A greasy patch offers a binder few charges to pair with, so recognition depends on fitting nonpolar shapes together and reaching the occasional exposed backbone group. Such a site, rich in proline, methionine and leucine, was the aim of a nanobody designed against a polyketide cyclase from Bacteroidota. All structures and binding effects here were computed, and none was measured.

Target sequence: MTDFTSDTQQIPHGTVTVFETLSDLNNLARLGETLPVNGLKDLSYDKDSCRFKVDTIGSIALRIIEREPHKTIKLVSESSPIPFTCWIQLVEAGDSDTRLRLTIRADIPLMLKPMVSKPLEKGVNDLATLLASLPY

Starting nanobody: EVQLQASGGGLVQAGGSLRLSCAASRSIFSEFAMGWYRQAPGKQRELVASILSSGKKDYPDSVKGRFAISRDNAENTVYLQMNSLKPEDTAVYYCNTYVQGSKEFWGQGTQVTVSS

This is the structural model for those sequences.
């Protein structure tokens, strides 16, 4: 098992607002008019799940399986070349100051490590940046 | 389930070439990745070429520019073209596949011997 953890992001909004926004994946619609997302294609979503395509990796489907109010959202892969678990972790740093971090945990086969580890490290940071840039 | 059969090994002089073949018992269209490994006596098995279903390829520096992986989906076969062979390339060569969901399947090895 290998963990890929993003840098911590600062979001100038209250943690309740950030949590509620991220707990409903329909809010990914807020990205639909902007093109800041590299590598994500064919994005679809509902309240609990999302699907997208990554060029080198293929199609990925995720589902929220746990919502710890104002602290953590846990997701698991439902469809992925490499099964993984993802955590969105939030920490309240002030009334309008939330800190966000992503962790992805996967068991990456040796054959795939040279081609997926560096892109995945970059991807977890890009995703954290993207989530931090949502219009809350 | 996929059965893999590697062939094409043999004895070759340094500077020579060999082409290894890995025939699959079923279609390889759905396989996420395929690869070639080698293992010399007393050494750990090392990856020498890999190819994703996307067509992306990877090689370690020790063989880059000399080895080329390719696949033929119509023949359900993956190839390893080995050029400019060196005595240190002597090993048993294995092919494998990675199927979605962390399943790997391995073929039997084929011996490559490079004489000086």
């Amino acid at each position: 098992m290998t963990d890929f953890t993003s840098d911590t992001q600062q979001i100038p909004h209250g943690t309740v607002t950030v949590f509620e926004t991220l707990s409903d994946l329909n809010n990914l619609a807020r990205l639909g008019e902007t093109l800041p997302v590299n590598g994500l294609k064919d994005l679809s979503y509902d309240k609990d799940s999302c699907r997208f395509k990554v060029d080198t990796i293929g199609s990925i489907a995720l589902r929220i399986i746990e919502r710890e109010p104002h602290k953590t959202i846990k997701l698991v892969s439902e469809s992925s070349p490499i099964p993984f678990t993802c955590w969105i972790q939030l920490v309240e740093a002030g009334d309008s100051d939330t800190r966000l971090r992503l962790t992805i945990r996967a068991d990456i086969p040796l054959m795939l490590k040279p081609m997926v580890s560096k892109p995945l490290e970059k991807g977890v940071n890009d995703l954290a940046t993207l989530l931090a840039s949502l219009p809350y | 389930e996929v059965q893999l059969q590697a062939s094409g090994g043999g004895l070759v002089q340094a500077g020579g070439s060999l082409r290894l073949s890995c025939a699959a018992s079923r279609s390889i269209f759905s396989e996420f990745a395929m690869g070639w490994y080698r293992q010399a006596p007393g050494k750990q098995r090392e990856l020498v070429a890999s190819i994703l279903s996307s067509g992306k390829k990877d090689y370690p520096d020790s063989v880059k520019g000399r080895f080329a992986i390719s696949r033929d989906n119509a023949e359900n076969t993956v190839y390893l073209q080995m050029n400019s062979l060196k005595p240190e390339d002597t090993a048993v060569y294995y092919c494998n596949t990675y199927v979605q969901g962390s399943k790997e399947f391995w073929g039997q090895g084929t011996q490559v011997t490079v004489s000086s």

Numbering runs sequentially along each chain and follows no antibody scheme. Initially, binder A33, Y37, L47 and Y98 gathered around M111 on a target helix. CDR2 covered target P114 and M115, while binder F32, Y98 and Q100 reached P81 in a target loop. This design was the first running best.

The first round compared M34A with the running best, and the computed outcome was negative for binding. M34, in CDR1, had only grazed target M111, yet alanine left no reliable model of the complex. This position usually faces a nanobody's core, so shortening it may have unsettled the loop.

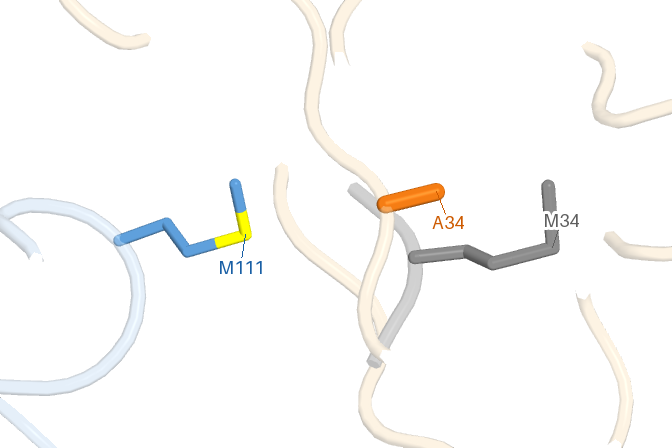
M34A near target M111, with the old side chain gray, the new one orange and target residues blue. These views use one predicted model apiece and draw its polar contacts as dashes; only those that persist from model to model count as bonds in the text.

The binder was next altered by K56L+T97E, and its predicted grip stayed about the same. Leucine rested on target M115 as the CDR2 lysine had, suggesting that a hydrocarbon stretch sufficed there. CDR3 position 97 still just brushed target M111. Binder S54 and N96 picked up contacts with target T56 and M111, respectively, but the pair was not kept.

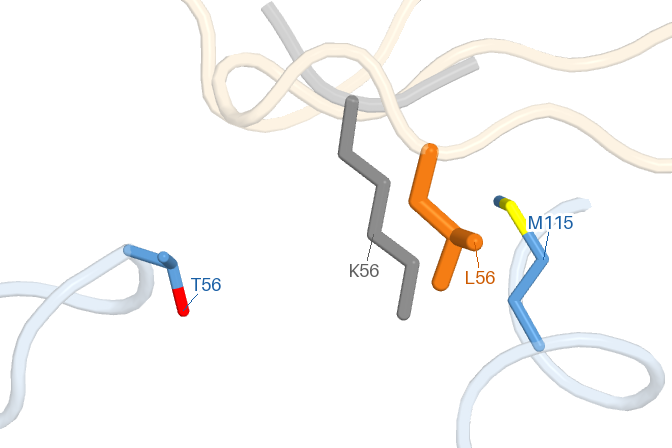
K56L with target T56 and M115.

For A33F+S50T, predicted binding was weaker than that of the running best. Binder A33 had sat against target M111, with CDR2's S50 at the fringe of M111 and M115. Enlarging both left the docking uncertain, perhaps through crowding, though neither could be blamed individually.

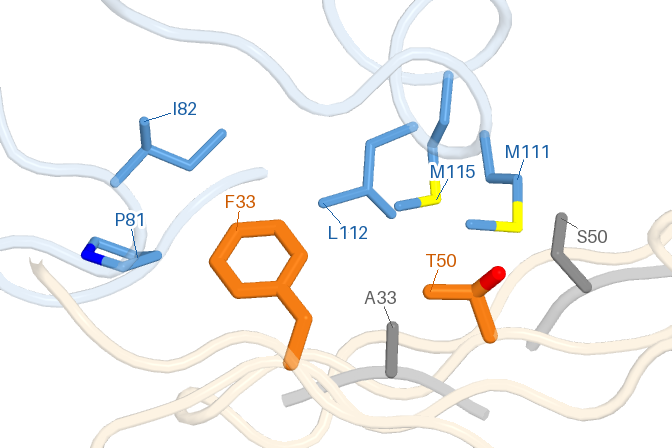
A33F+S50T with target P81, I82, M111, L112 and M115.

According to the model, S50N+Y98L likely diminished binding. Y98, in CDR3, had lain against target P109, M111 and L112 and hydrogen-bonded to the backbone of P81. Leucine offers neither ring nor hydroxyl, but the failure to dock convincingly could also have come from the asparagine.

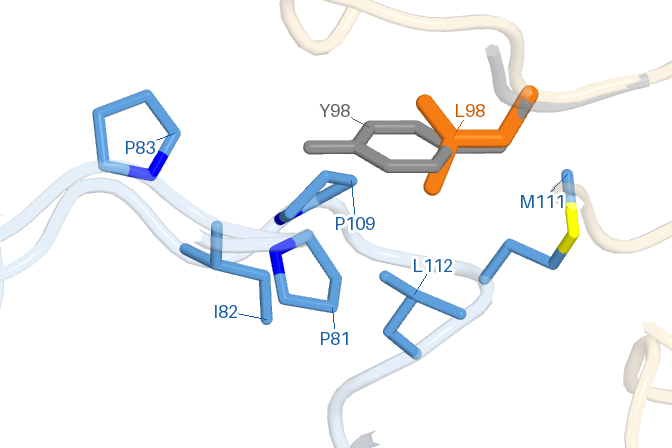
Y98L overlaid on the earlier pose, with target P81, P109, M111 and L112.

With S50D alone, the predicted interaction lost strength against the running best. No dependable binding mode emerged. A carboxylate is costly to strip of water, and target M111 and M115 probably offered little compensation.

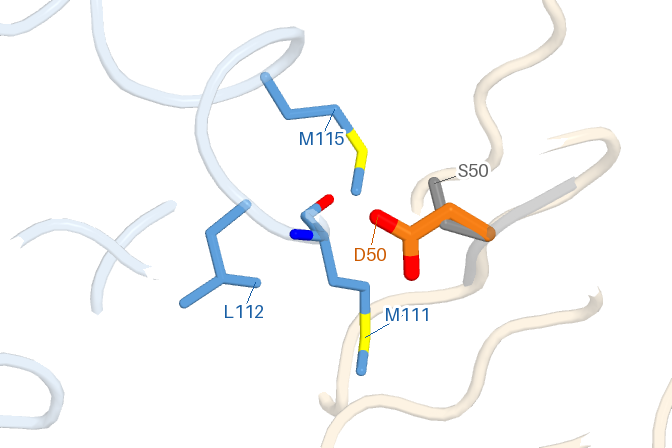
S50D overlaid on the earlier pose, with target M111, L112 and M115.

The computed outcome for G101N+S102G was flat for binding. Both CDR3 positions skimmed the target loop carrying P81 and P83. Asparagine added a faint touch on target S80, and glycine one on P81, but these contacts stayed marginal. The running best was unchanged.

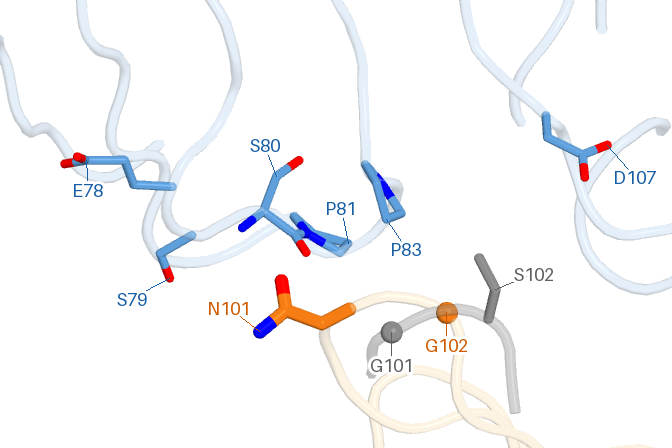
G101N+S102G with target S80, P81 and P83.

Altering the binder by N96H+S102D loosened its predicted grip. These CDR3 residues had lightly touched target M111 and P83, respectively, and the variant found no trustworthy placement. Either a ring beside the methionine or a charge beside the proline might have been responsible.

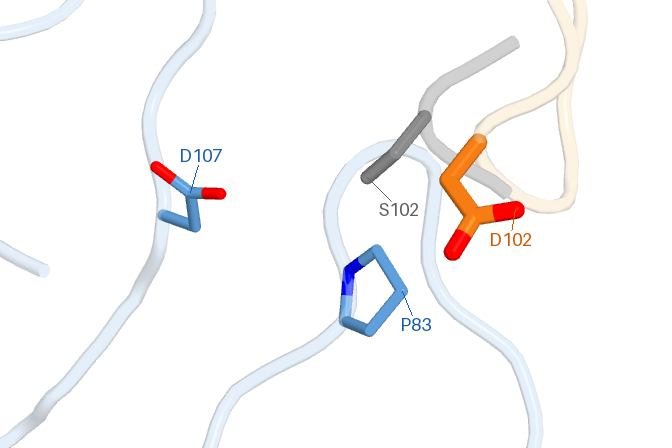
S102D with target P83 and D107.

The A33S variant was expected to bind more weakly than the running best. Alanine's methyl group had nestled against target M111, and adding just a hydroxyl left the complex poorly defined. This spot seemed to favor a side chain both small and nonpolar.

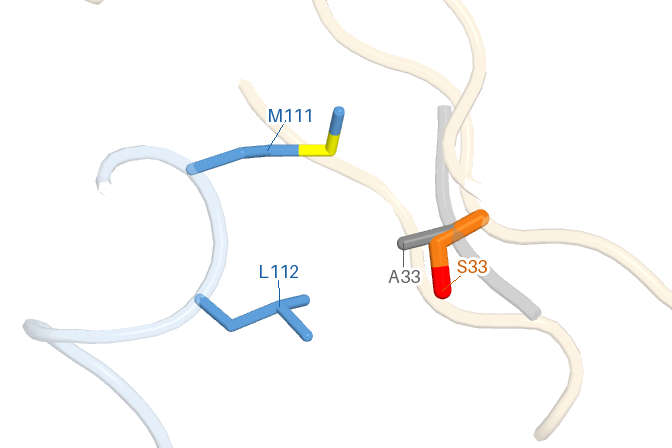
A33S overlaid on the earlier pose, with target M111 and L112.

The model indicated that A33Y+S50T likely reduced binding. As with phenylalanine at 33, no credible arrangement formed. That fitted the idea of limited room beside target M111, although both aromatic variants also carried threonine at 50.

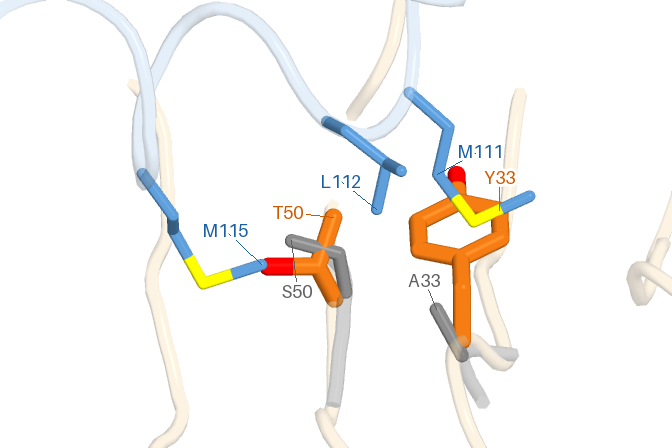
A33Y+S50T overlaid on the earlier pose, with target M111, L112 and M115.

The modelled interaction of Y98F lost strength against the running best. Phenylalanine retained the ring, yet could not be placed with confidence. The missing hydroxyl, presumably the link to the backbone of target P81, appeared to matter in this design.

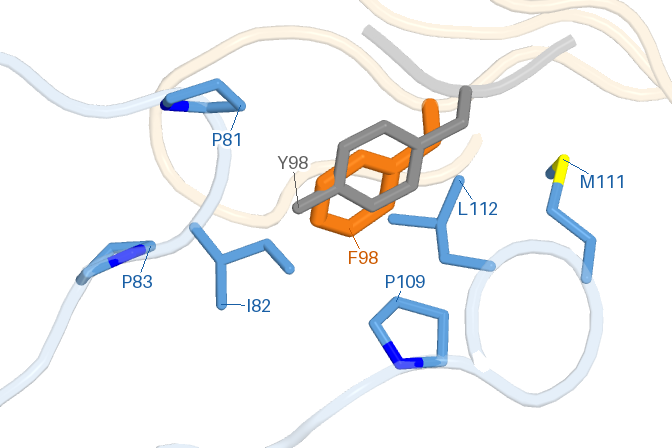
Y98F with target P81, P109, M111 and L112.

Computed against the running best, L52F was negative for binding. The CDR2 leucine had leaned on target M115, and the aromatic replacement gave no settled complex. Both are hydrophobic, so shape or size was the likelier problem.

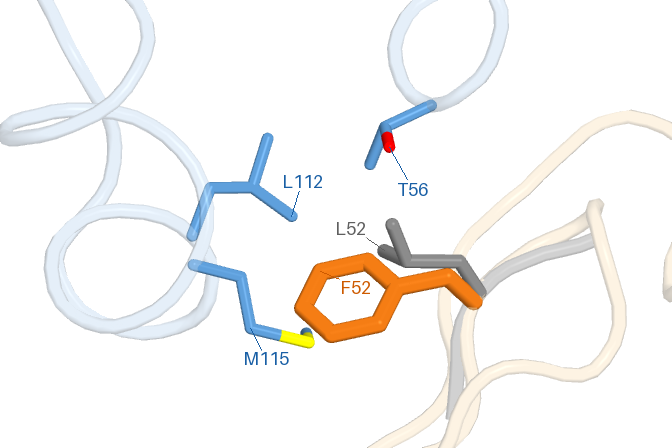
L52F overlaid on the earlier pose, with target T56, L112 and M115.

Introducing S50Y slackened the binder's predicted hold. Like every other variant at 50, it lacked a convincing docked structure. All the replacements were larger than serine, suggesting a tight space beside target M111 and M115.

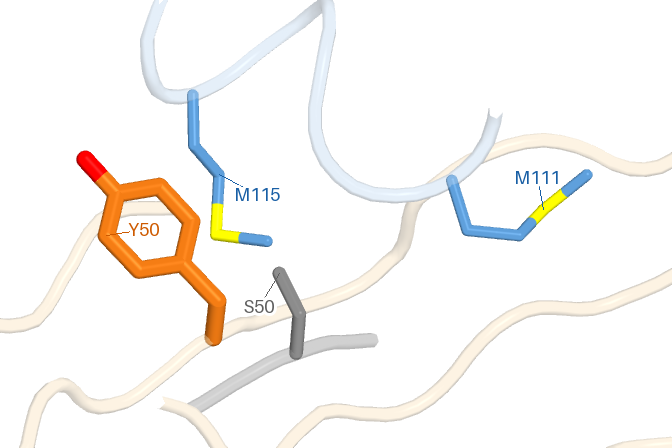
S50Y with target M111 and M115.

For E104D, modelled binding was weaker than that of the running best. This CDR3 glutamate had only skirted target P109 and M111, yet shortening it without changing its charge left the docking in doubt. The contacts did not explain why.

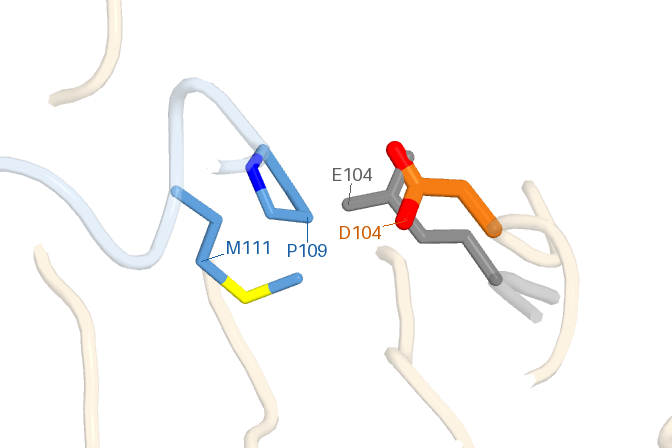
E104D with target P109 and M111.

By the model's account, E31I+K57S likely enhanced binding. CDR1 position 31 had no consistent target contact before or after, and CDR2 position 57 remained at the edge of target M115. Elsewhere, binder Y98 gained contact with target I82 and Q100 with S80, while Y37 stopped pressing against M111. The benefit may have been indirect and could not be assigned to either substitution. The pair became part of the running best.

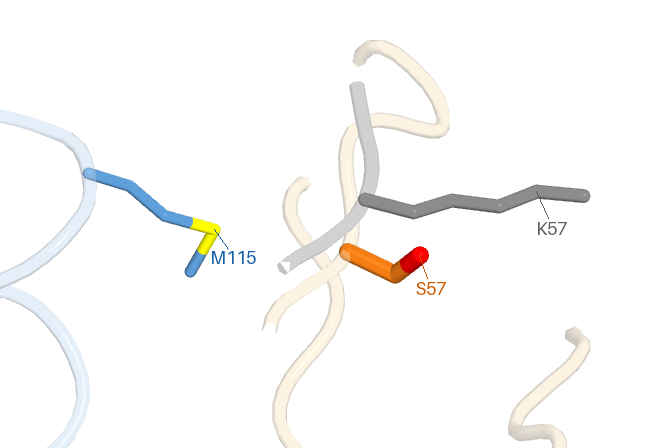
K57S with target M115.

On that background, D58Y+Q100Y gained predicted strength over the running best. In CDR2, tyrosine took over aspartate's contacts with target P114 and M115. In CDR3, tyrosine kept glutamine's contact with target P81 but gave up S80. Aromatic faces sit well on proline rings, and removing a charge from a greasy surface may also have helped, though the substitutions were not tested separately. Both were carried forward.

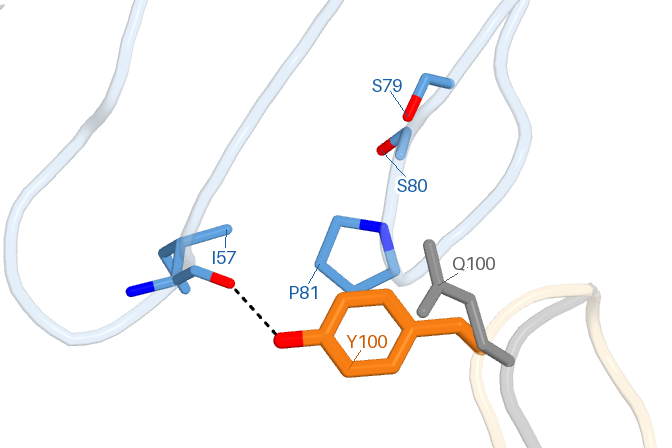
Q100Y with target I57, S79, S80 and P81.

S102G, computed against this updated running best, was positive for binding. Serine had by now settled against target P83, whereas glycine only brushed P81 and P83. Binder L47 gained contact with target L110, and Y98 lost its hydrogen bond to P81, so that bond was apparently dispensable here. Glycine may have let CDR3 adopt a more comfortable shape. Its earlier flat result had involved G101N and a different background. This time it was kept.

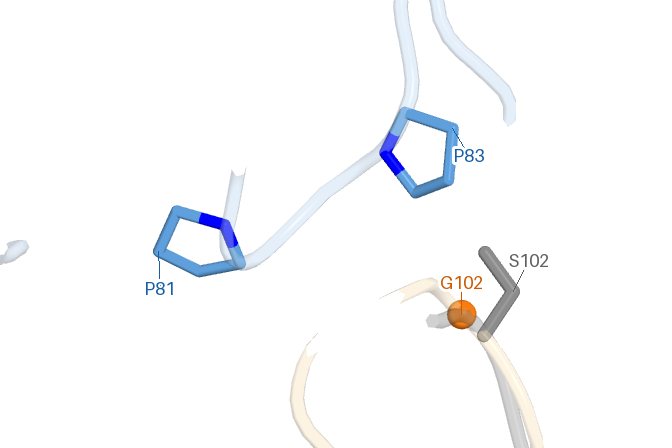
S102G with target P81 and P83.

The binder was then altered by S54T+N96Y, which loosened its predicted grip. Threonine gave CDR2 a glancing contact with target T56, and tyrosine lay against M111 as asparagine had by this stage. However, binder L47 lost target L110. Extra bulk may have shifted the fit, and the pair was dropped.

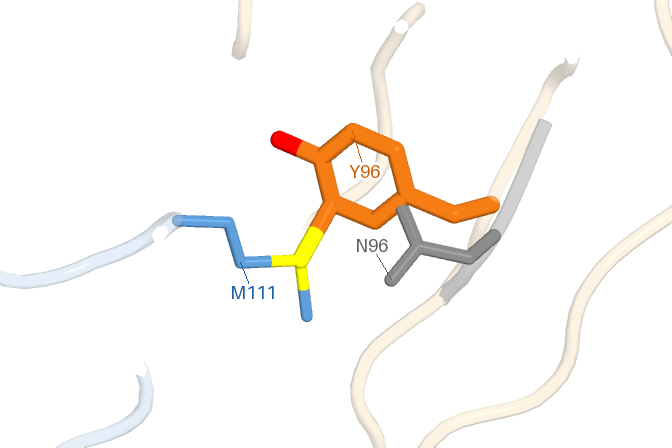
N96Y with target M111.

The best design overall therefore carried E31I+K57S+D58Y+Q100Y+S102G. Its predicted binding was far better than the start's, with moderate confidence in the modelled interface.

Final nanobody: EVQLQASGGGLVQAGGSLRLSCAASRSIFSIFAMGWYRQAPGKQRELVASILSSGKSYYPDSVKGRFAISRDNAENTVYLQMNSLKPEDTAVYYCNTYVYGGKEFWGQGTQVTVSS

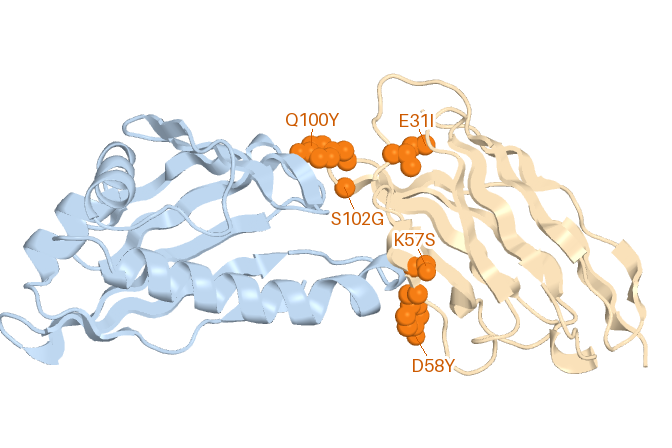
The final complex, with the target pale blue, the binder pale orange and side chains that differ from the start as orange spheres.

The predictions favor a binder that closely surrounds target M111. In the final model, binder Y37, L47, S50 and N96 did this, with Y37 and S50 also hydrogen-bonding to its backbone. Target P114 and M115 suit nonpolar surfaces, supplied by binder L52, Y58 and the stalk of K56, which also hydrogen-bonded to the backbone of M115. Binder F32, Y98 and Y100 provided aromatic cover across target P81, I82, P109 and L112. Beside them, G101 made backbone-to-backbone hydrogen bonds with the target's S80–P81 stretch, and glycine was favored at binder position 102.

The predictions argue against bulk or charge at binder position 50, added polarity at 33, phenylalanine at 52, removing the hydroxyl of Y98, and shortening M34 or E104. Large rings at 33 and 96 are also suspect, though they were tried only in pairs. Overall, the modelled target prefers small residues in the close quarters beside M111 and aromatic ones over its prolines.